User: The target is UPF0235 protein DCQ77_11960 from Betaproteobacteria.

Target sequence: MQFEPEQARILLYVQPGASSSEIVGLHDGALKLRVAAAAVDGKANTMVCHLIADAFALPRRCVKITVGAKSRRKTIIITPLDGEAAQKLEEMGKRYDKSS

Starting antibody Fv, numbered sequentially along each chain: VH: QVQLLQGGAGLLKPSETLSLTCAVYGGSFDDYNWSWIRQPPGKGLEWIGEIRSGGATDYNPSLESRISISVDTSKNQVFLRVRFVTAADTAVYFCSGHLYDAATQELIDIWGQGTMVTVSS VL: DIVMTQSPLSLPVTPGEPASISCRSSQSLQRKKGHTFLVWYLQKPGQAPHLLIYLATRRASGVPGRFSGSGSGTDFTLKISRVEVEDVGVYYCMQNLQYPDTFGQGTKLEIK

Folding the sequences together gives this model.
Amino acid sequence: MQFEPEQARILLYVQPGASSSEIVGLHDGALKLRVAAAAVDGKANTMVCHLIADAFALPRRCVKITVGAKSRRKTIIITPLDGEAAQKLEEMGKRYDKSS
Amino acid sequence: QVQLLQGGAGLLKPSETLSLTCAVYGGSFDDYNWSWIRQPPGKGLEWIGEIRSGGATDYNPSLESRISISVDTSKNQVFLRVRFVTAADTAVYFCSGHLYDAATQELIDIWGQGTMVTVSS
Amino acid sequence: DIVMTQSPLSLPVTPGEPASISCRSSQSLQRKKGHTFLVWYLQKPGQAPHLLIYLATRRASGVPGRFSGSGSGTDFTLKISRVEVEDVGVYYCMQNLQYPDTFGQGTKLEIK
């Protein structure tokens, strides 16, 4: 995860077609998500943005997919970033940083 | 600068489908969130929905069963469809774009000039 | 839905005098230790709305310094320190914290 003033960038690995939507851990250095949506017509991407926004208690418009819209490996940005979201990102990084 | 040009139907009969187009000029199409807003004659503004980078959508729950918002990124176009229109859908329809530039901490907020849509009673 | 309530709905002013428009939300627009998701628009006669203030207090690029936004939680104010003739139109507050985005009823500012 990378931070800039008022922005965070997160690498994702997204598994569509699951029974429920959840953040599940790390996969090859990216944050792994399962989403309960088919990988067609952008429905999975809508659920990805909703899942991330809900996890950080952010308005959904603050979460954008900038790279990999048609790929399981996606890059998102969170903008504008605030102290609450930054704190939750730091906590998430500590939770999943078992390889350091 | 980014500019928005609106097109589409102006007069409809009840039960028809409203189809509106917003063509985007001046670059950066993929960076913006695109929204549709409407304004009945002499009344206030109502948010219809938006589509964000990557294709994520959110709609006003009051309209969700009848609307869809989509894009054609190869043509830099944003679309609104509203099915089963009634006289209550008579309004000026605006497209708008929003881009928050985190480096400069500025919000870019651009609007089309609006398309008047009339649904006969 | 978050209900946005503006007052006054009609605001006649004399050029050179200050003006103040109130907006209240049915629930807080401020994230805990975060931004306040309140926006002000001006719709001049015959035009689309254009942005004045976002995140409650930030002036958009090109907006004159006589416009300022303030408030937090559920109570917000747009102030014009010295009204000019080109300021006529309808002012809307809007929240964009929670979908659907919702607008106030509008405040029509007129020269008197």

Expert: All structures here are computed models, so every effect on binding is a prediction rather than a measurement.

User: Heavy-chain Asn33 in CDR-H1 hydrogen-bonds to the backbone of target Arg61. True or false: Asn33Trp strengthens binding.

Expert: False; predicted binding is essentially unchanged. Tryptophan lies against Arg61 instead, and heavy-chain Arg52 loses its hydrogen bond to the target Arg60 backbone. The new packing may just offset the lost bonds. The starting design remains the parent.

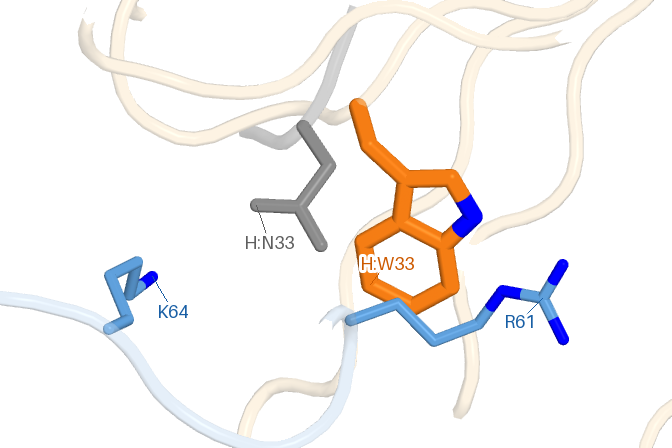
Heavy-chain Asn33Trp beside target Arg61 and Lys64, with the old side chain gray, the new one orange and target residues blue. These views use one predicted model apiece and draw its polar contacts as dashes; the text follows the consensus of the predictions, so the two can differ.

User: Light-chain Phe37 in CDR-L1 rests against target Pro59 and Cys62. Does Phe37Leu strengthen, weaken or preserve binding?

Expert: Preserves it, by this estimate, and the parent stays. Leucine keeps Pro59 but no longer reaches Cys62, while light-chain Arg31 also settles against Pro59. A smaller hydrophobic side chain seems sufficient here.

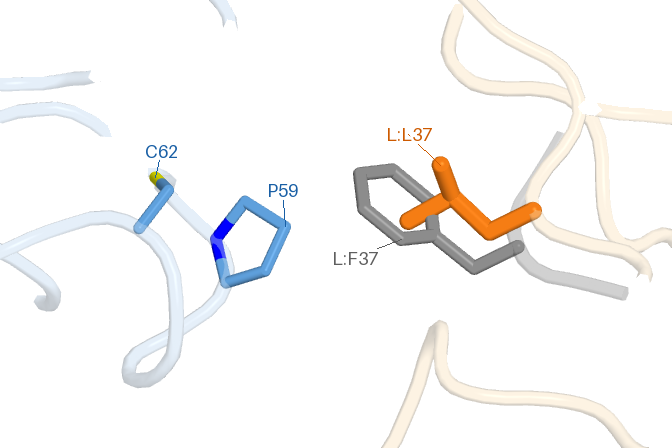
Light-chain Phe37Leu with target Pro59 and Cys62.

User: Heavy-chain Arg52 in CDR-H2 lies along target Arg60 and Arg61 and hydrogen-bonds to the Arg60 backbone. Is Arg52Asp expected to keep, gain or lose binding?

Expert: Likely to keep it. Aspartate trades those contacts for a salt bridge with Arg60. The opposite charge suits this basic patch, but probably only repays what the long arginine provided. The mutation is not kept.

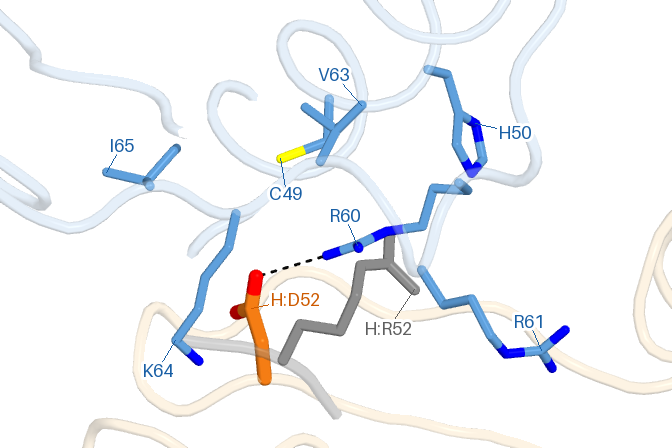
Heavy-chain Arg52Asp with nearby target residues, including Arg60, Arg61 and Lys64.

User: Heavy-chain Asp31 and Gly54 make backbone hydrogen bonds to target Lys64 and Asn45, respectively. Heavy-chain Asp58 hydrogen-bonds to target His50 and pairs with Arg60. Might Asp31Glu + Gly54Ala + Asp58Asn bind more poorly?

Expert: Yes, much poorer binding is expected, and the variant is dropped. No reliable bound arrangement emerges. Removing the charge at 58 or crowding the loop at 54 could be responsible, but this variant cannot separate the mutations.

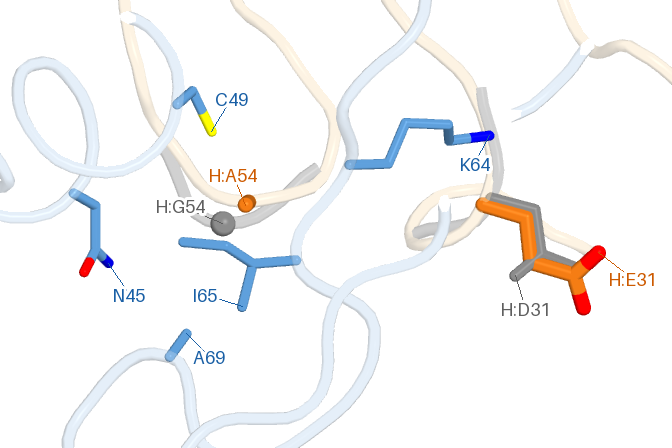
Heavy-chain Gly54Ala and Asp31Glu laid onto the parent's pose, near target Asn45 and Lys64.

User: Light-chain Asp101 in CDR-L3 forms a salt bridge with target Arg61. Is Asp101Tyr a help, a hindrance or neither?

Expert: A large hindrance, as predicted, so the parent stands. The antibody can no longer be placed on the target with confidence. Tyrosine removes the negative charge and adds a bulky ring, which suggests that Arg61 needs a compact acidic partner here.

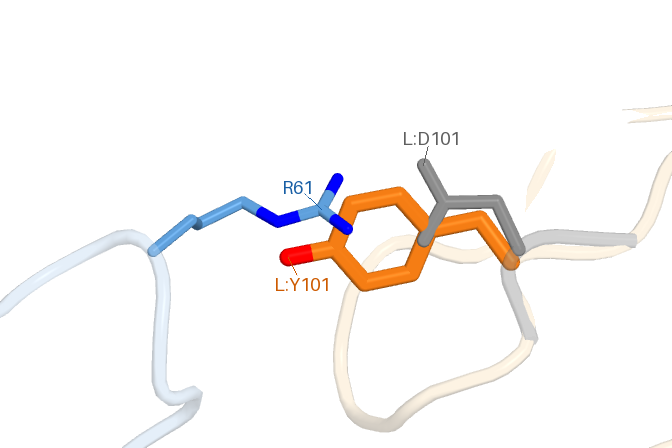
Light-chain Asp101Tyr laid onto the parent's pose, beside target Arg61.

User: Light-chain Asn96, also in CDR-L3, touches target Arg61. True or false: Asn96Gln strengthens binding.

Expert: True, predicted binding improves, and this becomes the parent. Glutamine stays against Arg61 and adds a hydrogen bond to it through its own backbone. Heavy-chain Asn33 gains a bond to target Lys64, although heavy-chain Arg52 lets go of Arg60. The extra methylene may let the loop fit better around Arg61.

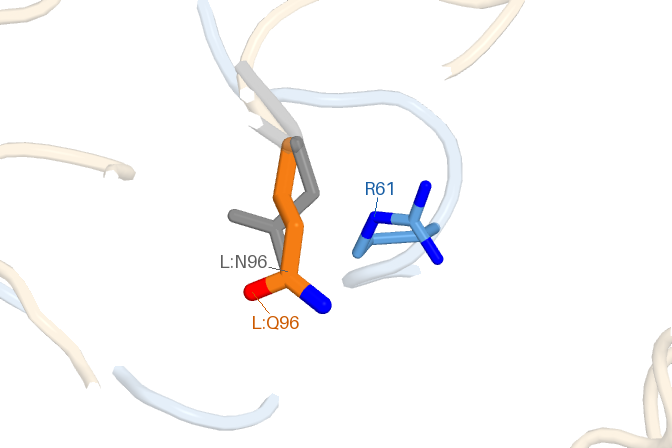
Light-chain Asn96Gln beside target Arg61.

User: Heavy-chain Gln105 touches target Glu6, light-chain Phe37 covers target Pro59 and Cys62, and light-chain Asp101 pairs with target Arg61. What is your best estimate for Gln105Lys + Phe37Ile + Asp101Gly?

Expert: It weakens binding greatly, by this estimate, and is set aside. There is no trustworthy pose to inspect. Losing Asp101 is a plausible cause, given the tyrosine result, though the other mutations may contribute.

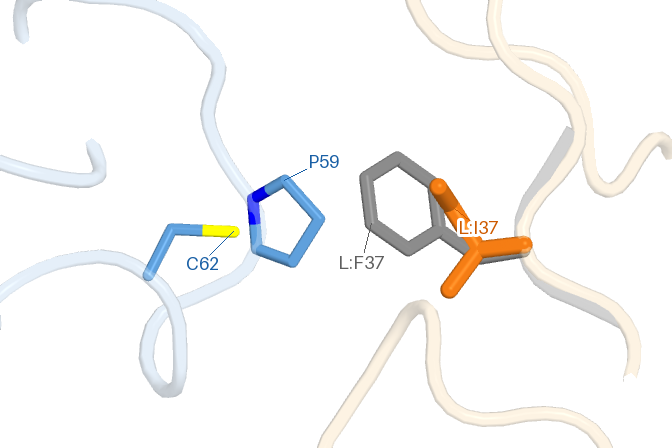
Light-chain Phe37Ile laid onto the parent's pose, with target Pro59 and Cys62.

User: Heavy-chain Gly55 grazes target Gly42 and Thr46, heavy-chain Ala56 sits against target Thr46 and Cys49, and light-chain Phe37 still meets Pro59 and Cys62. Should Gly55Arg + Ala56Ile + Phe37Leu keep, gain or lose binding?

Expert: Likely to keep it, leaving the parent unchanged. Arginine only skims the surface, isoleucine extends its reach to target Asn45 and Ile65, and leucine again gives up Cys62. Heavy-chain Ser53 loses its Lys64 contact and its main-chain pairing with Ile65, so gains and losses may cancel.

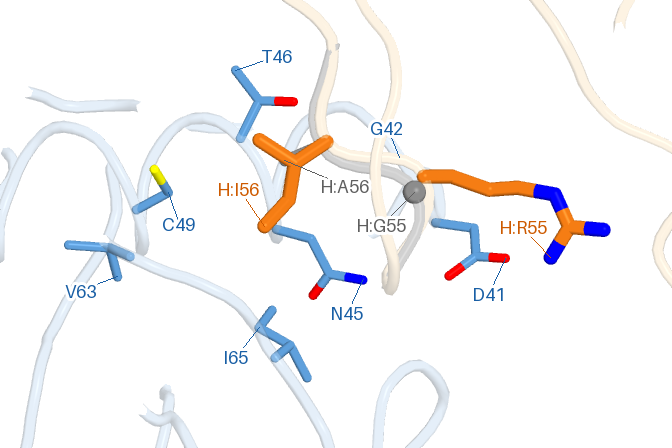
Heavy-chain Ala56Ile and Gly55Arg near target Gly42, Asn45, Thr46, Cys49 and Ile65.

User: Light-chain Lys32 in CDR-L1 hydrogen-bonds through its backbone to target Glu84. Might Lys32Tyr bind more poorly?

Expert: No; predicted binding is similar, and the parent stays. Tyrosine only brushes target Glu84 and Gln87, and neighboring light-chain Lys33 and His35 lose backbone hydrogen bonds. The contacts do not explain why those losses cost so little.

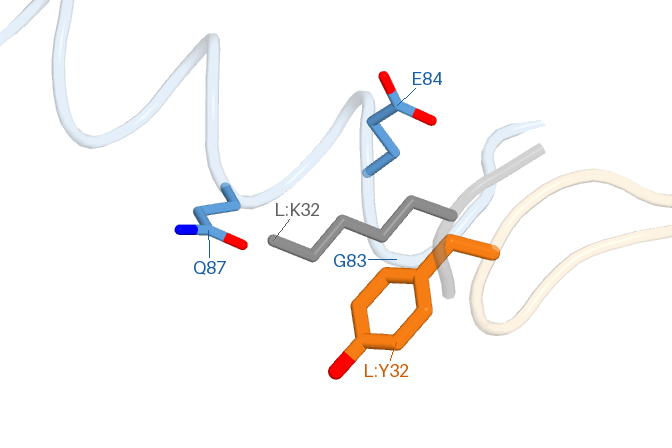
Light-chain Lys32Tyr near target Gly83, Glu84 and Gln87.

User: Heavy-chain Gly55 in CDR-H2 has only glancing contact with target Gly42 and Thr46. What is your verdict on Gly55Pro: help, hindrance or neither?

Expert: A help, according to the prediction, and it joins light-chain Gln96 in the new parent. Proline nestles against Gly42, while heavy-chain Arg52 regains its bond to the target Arg60 backbone and reaches Lys64. Because proline restricts backbone motion, it may hold this loop in a shape that suits the target.

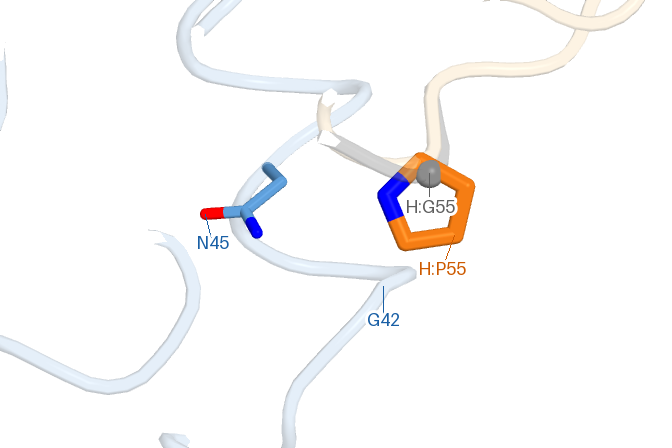
Heavy-chain Gly55Pro beside target Gly42 and Asn45.

User: Light-chain Gln96 lies against target Arg61. True or false: Gln96Glu strengthens binding.

Expert: False; modeled binding is essentially unchanged, so glutamine stays. Glutamate keeps the packing and adds a salt bridge, but light-chain Tyr99 loses touch with Arg61. That arginine already has acidic partners in heavy-chain Glu50 and light-chain Asp101, so length may matter more than charge at 96.

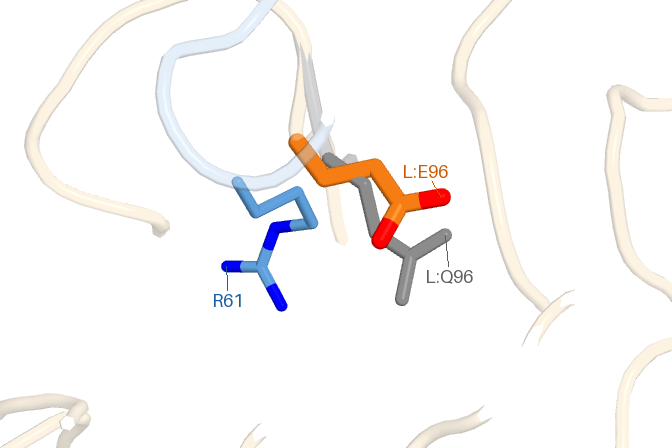
Light-chain Gln96Glu beside target Arg61.

User: In the current parent, heavy-chain Asp58 hydrogen-bonds to target His50. Does Asp58Asn alone strengthen, weaken or preserve binding?

Expert: Weakens it sharply, by this estimate, with no dependable pose, and aspartate is retained. Asparagine is nearly the same size, which points to the lost carboxylate. That group probably suits both His50 and nearby target Arg60, with which it forms a salt bridge in several other models. This mutation could account for the earlier loss with Asp31Glu + Gly54Ala + Asp58Asn.

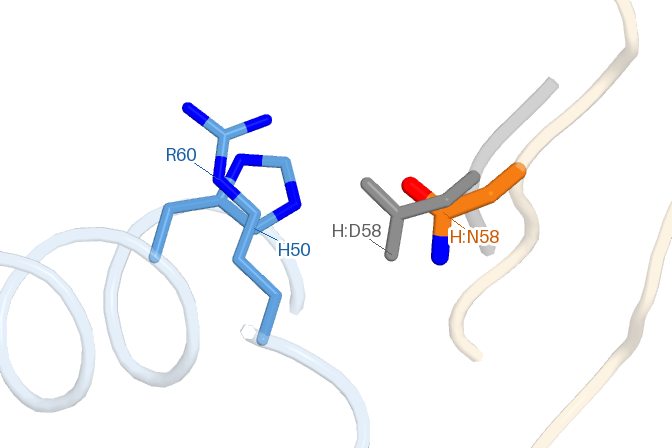
Heavy-chain Asp58Asn with target His50 and Arg60.

User: Heavy-chain Asp31 makes a backbone bond to target Lys64, heavy-chain Asn33 bonds to Lys64 and the Arg61 backbone, and light-chain Tyr99 lies against target Arg60 and Arg61. Is Asp31Tyr + Asn33Glu + Tyr99Asp expected to keep, gain or lose binding?

Expert: Likely to lose a great deal, so it is discarded. Glu33 forms a salt bridge with Lys64 and Asp99 with Arg60, but Tyr31 hardly reaches Lys64, and heavy-chain Arg52 and Ser53 both lose contact with it. The new charge pairs apparently cannot replace the lost packing and hydrogen bonds, though no single mutation can be blamed.

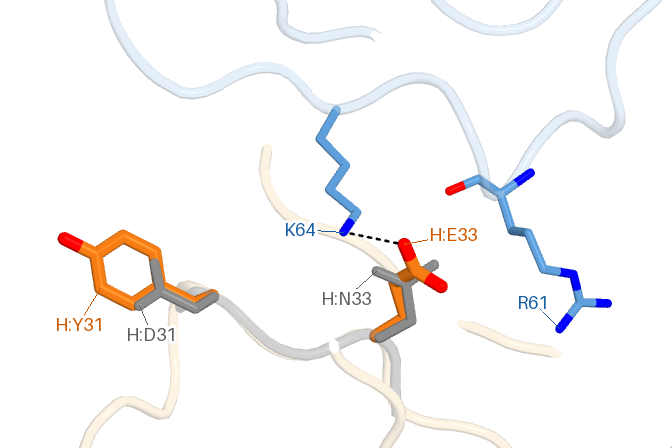
Heavy-chain Asn33Glu and Asp31Tyr with target Arg61 and Lys64.

User: Heavy-chain Ser53 touches target Lys64 and hydrogen-bonds to the Ile65 backbone, partly through its own main chain. Heavy-chain Asp58 bonds to target His50, and light-chain Leu97 touches target Pro59. Might Ser53Asn + Asp58Met + Leu97Asn bind more poorly?

Expert: Yes, far poorer binding is expected, and the parent holds. Asn53 still bonds to Ile65 but loses the main-chain pairing and the Lys64 contact. Met58 leans on target Arg60 instead of bonding to His50, and Asn97 scarcely meets Pro59. The missing carboxylate is again a suspect, though each mutation gives something up.

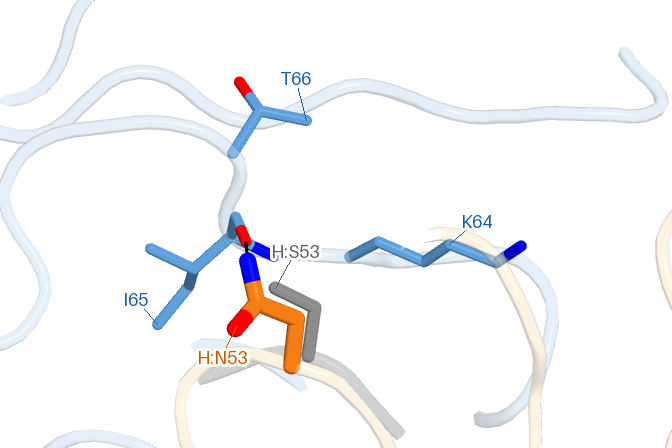
Heavy-chain Ser53Asn near target Lys64, Ile65 and Thr66.

User: Heavy-chain Glu50 forms a salt bridge with target Arg61. Is Glu50Leu a help, a hindrance or neither?

Expert: Neither, really, in the prediction, so glutamate stays. Leucine packs against Arg61, and heavy-chain Asp58 recovers its salt bridge with target Arg60. Arginine's long side chain can accept a nonpolar neighbor, and light-chain Asp101 presumably still balances its charge.

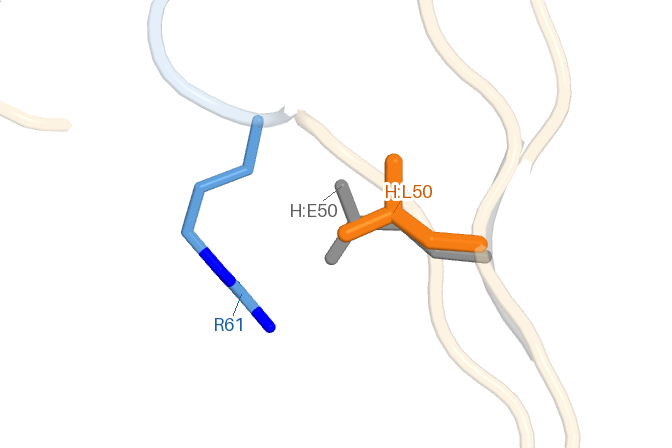
Heavy-chain Glu50Leu beside target Arg61.

User: Heavy-chain Ala102 in CDR-H3 touches target Gln7, and light-chain Lys32 makes its backbone bond to target Glu84. Light-chain His35 lies against target Pro80 and Asp82, with hydrogen bonds to Leu81 and Asp82. True or false: Ala102Pro + Lys32Tyr + His35Phe strengthens binding.

Expert: True, predicted binding improves, and all three enter the parent. Pro102 contacts target Glu6 as well as Gln7. Tyr32 now bonds to the target Phe56 backbone and nestles among Ala57, Glu84, Ala85 and Lys88. Phe35 covers Glu6, Pro80, Leu81 and Asp82, keeping the backbone bond to Asp82.

The broader packing seems to outweigh the loss of light-chain Arg31's salt bridge to Asp82. Lys32Tyr alone was neutral in an earlier parent, so its fit may depend on the surrounding changes, and the credit belongs to the set.

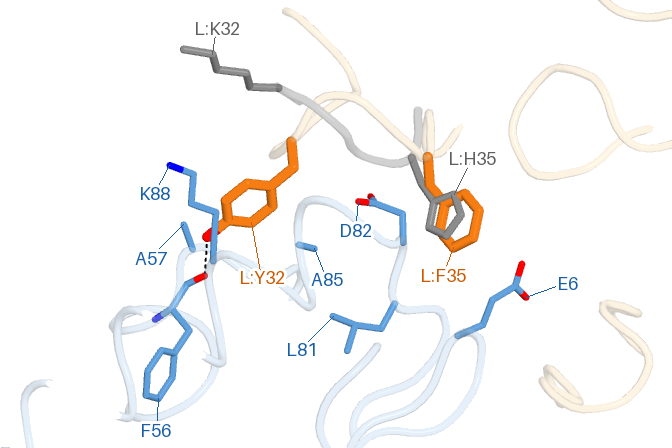
Light-chain His35Phe and Lys32Tyr among target Glu6, Phe56, Ala57, Leu81, Asp82, Ala85 and Lys88.

User: Heavy-chain Ala56 touches target Thr46 and Cys49. Heavy-chain Tyr100 bonds to target Glu6 and lies against it and Pro80, while heavy-chain Pro102 meets Glu6 and Gln7. What is your best estimate for Ala56Leu + Tyr100Ile + Pro102Tyr?

Expert: It weakens binding greatly, by this estimate, and is not kept. Leu56 touches target Asn45 and Cys49, Ile100 reaches only Pro5, and Tyr102 bonds to Gln7 and Thr79. The antibody shifts, and heavy-chain Gly54 and Thr57 lose their backbone bonds to target Asn45 and Thr46. Losing the tyrosine at 100 or adding bulk at the other sites may unseat it.

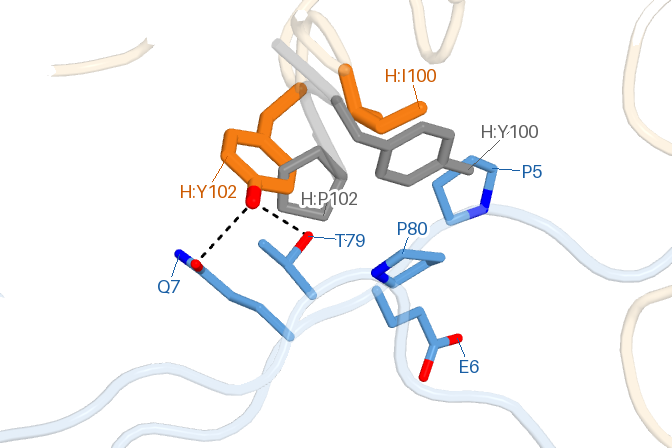
Heavy-chain Pro102Tyr and Tyr100Ile near target Pro5, Glu6, Gln7, Thr79 and Pro80.

User: Heavy-chain Glu50 and light-chain Asp101 both pair with target Arg61, and the backbone of heavy-chain Gly54 bonds to target Asn45. Should Glu50Gln + Gly54Phe + Asp101Glu keep, gain or lose binding?

Expert: Likely to lose it heavily, so the parent stands. The pose moves, and none of the new residues holds a consistent contact with the target. Since position 50 tolerated leucine, suspicion falls more on the large ring at 54 or the longer acid at 101, but neither is tested alone.

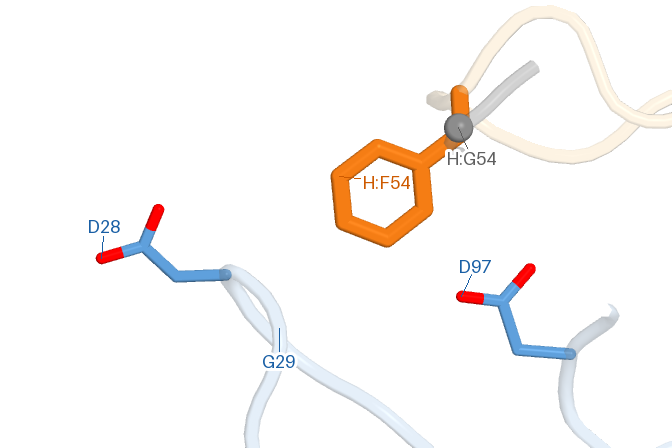
Heavy-chain Gly54Phe, with the parent laid onto the new pose, near target Asp28, Gly29 and Asp97.

User: Which design is best overall?

Expert: The current parent, which is predicted to bind far better than the starting design and has a confidently modeled interface. It carries heavy-chain Gly55Pro + Ala102Pro and light-chain Lys32Tyr + His35Phe + Asn96Gln.

Its sequence is: VH: QVQLLQGGAGLLKPSETLSLTCAVYGGSFDDYNWSWIRQPPGKGLEWIGEIRSGPATDYNPSLESRISISVDTSKNQVFLRVRFVTAADTAVYFCSGHLYDPATQELIDIWGQGTMVTVSS VL: DIVMTQSPLSLPVTPGEPASISCRSSQSLQRYKGFTFLVWYLQKPGQAPHLLIYLATRRASGVPGRFSGSGSGTDFTLKISRVEVEDVGVYYCMQQLQYPDTFGQGTKLEIK

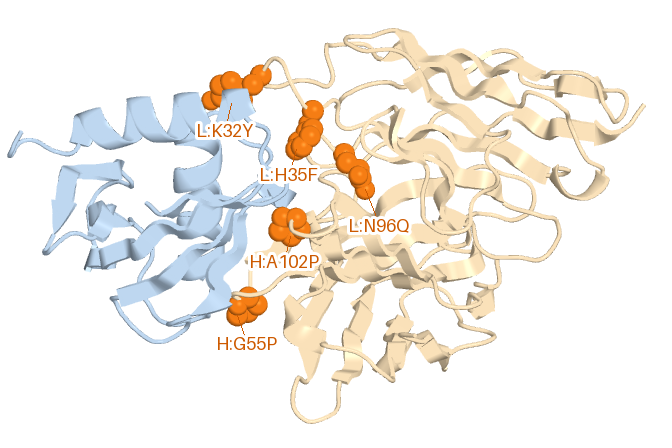
The final complex, with the target pale blue, the antibody pale orange and side chains that differ from the start as orange spheres.

User: What does this target want from a binder?

Expert: The predictions favor a close fit around target Arg60 and Arg61, with aspartate at light-chain 101 for Arg61 and at heavy-chain 58 for His50 and, at times, Arg60. Every variant replacing either fares far worse. Light-chain 96 suits glutamine or glutamate, and light-chain Tyr99 supplies aromatic packing. Heavy-chain 33, 50 and 52 are more tolerant, as is light-chain 37 toward leucine.

CDR-H2 appears to need its backbone bonds to target Asn45, Thr46 and Ile65, with proline favored at heavy-chain 55. Keeping heavy-chain Ser53 and Gly54 is prudent, although they change only in combinations. Around target Glu6, Gln7 and Pro80 to Lys88, the models favor rings: heavy-chain Tyr100, together with the set of heavy-chain Pro102 and light-chain Tyr32 and Phe35.

They argue against removing either key aspartate or trading close packing and backbone bonds for extra salt bridges, which bring no predicted gain in these variants.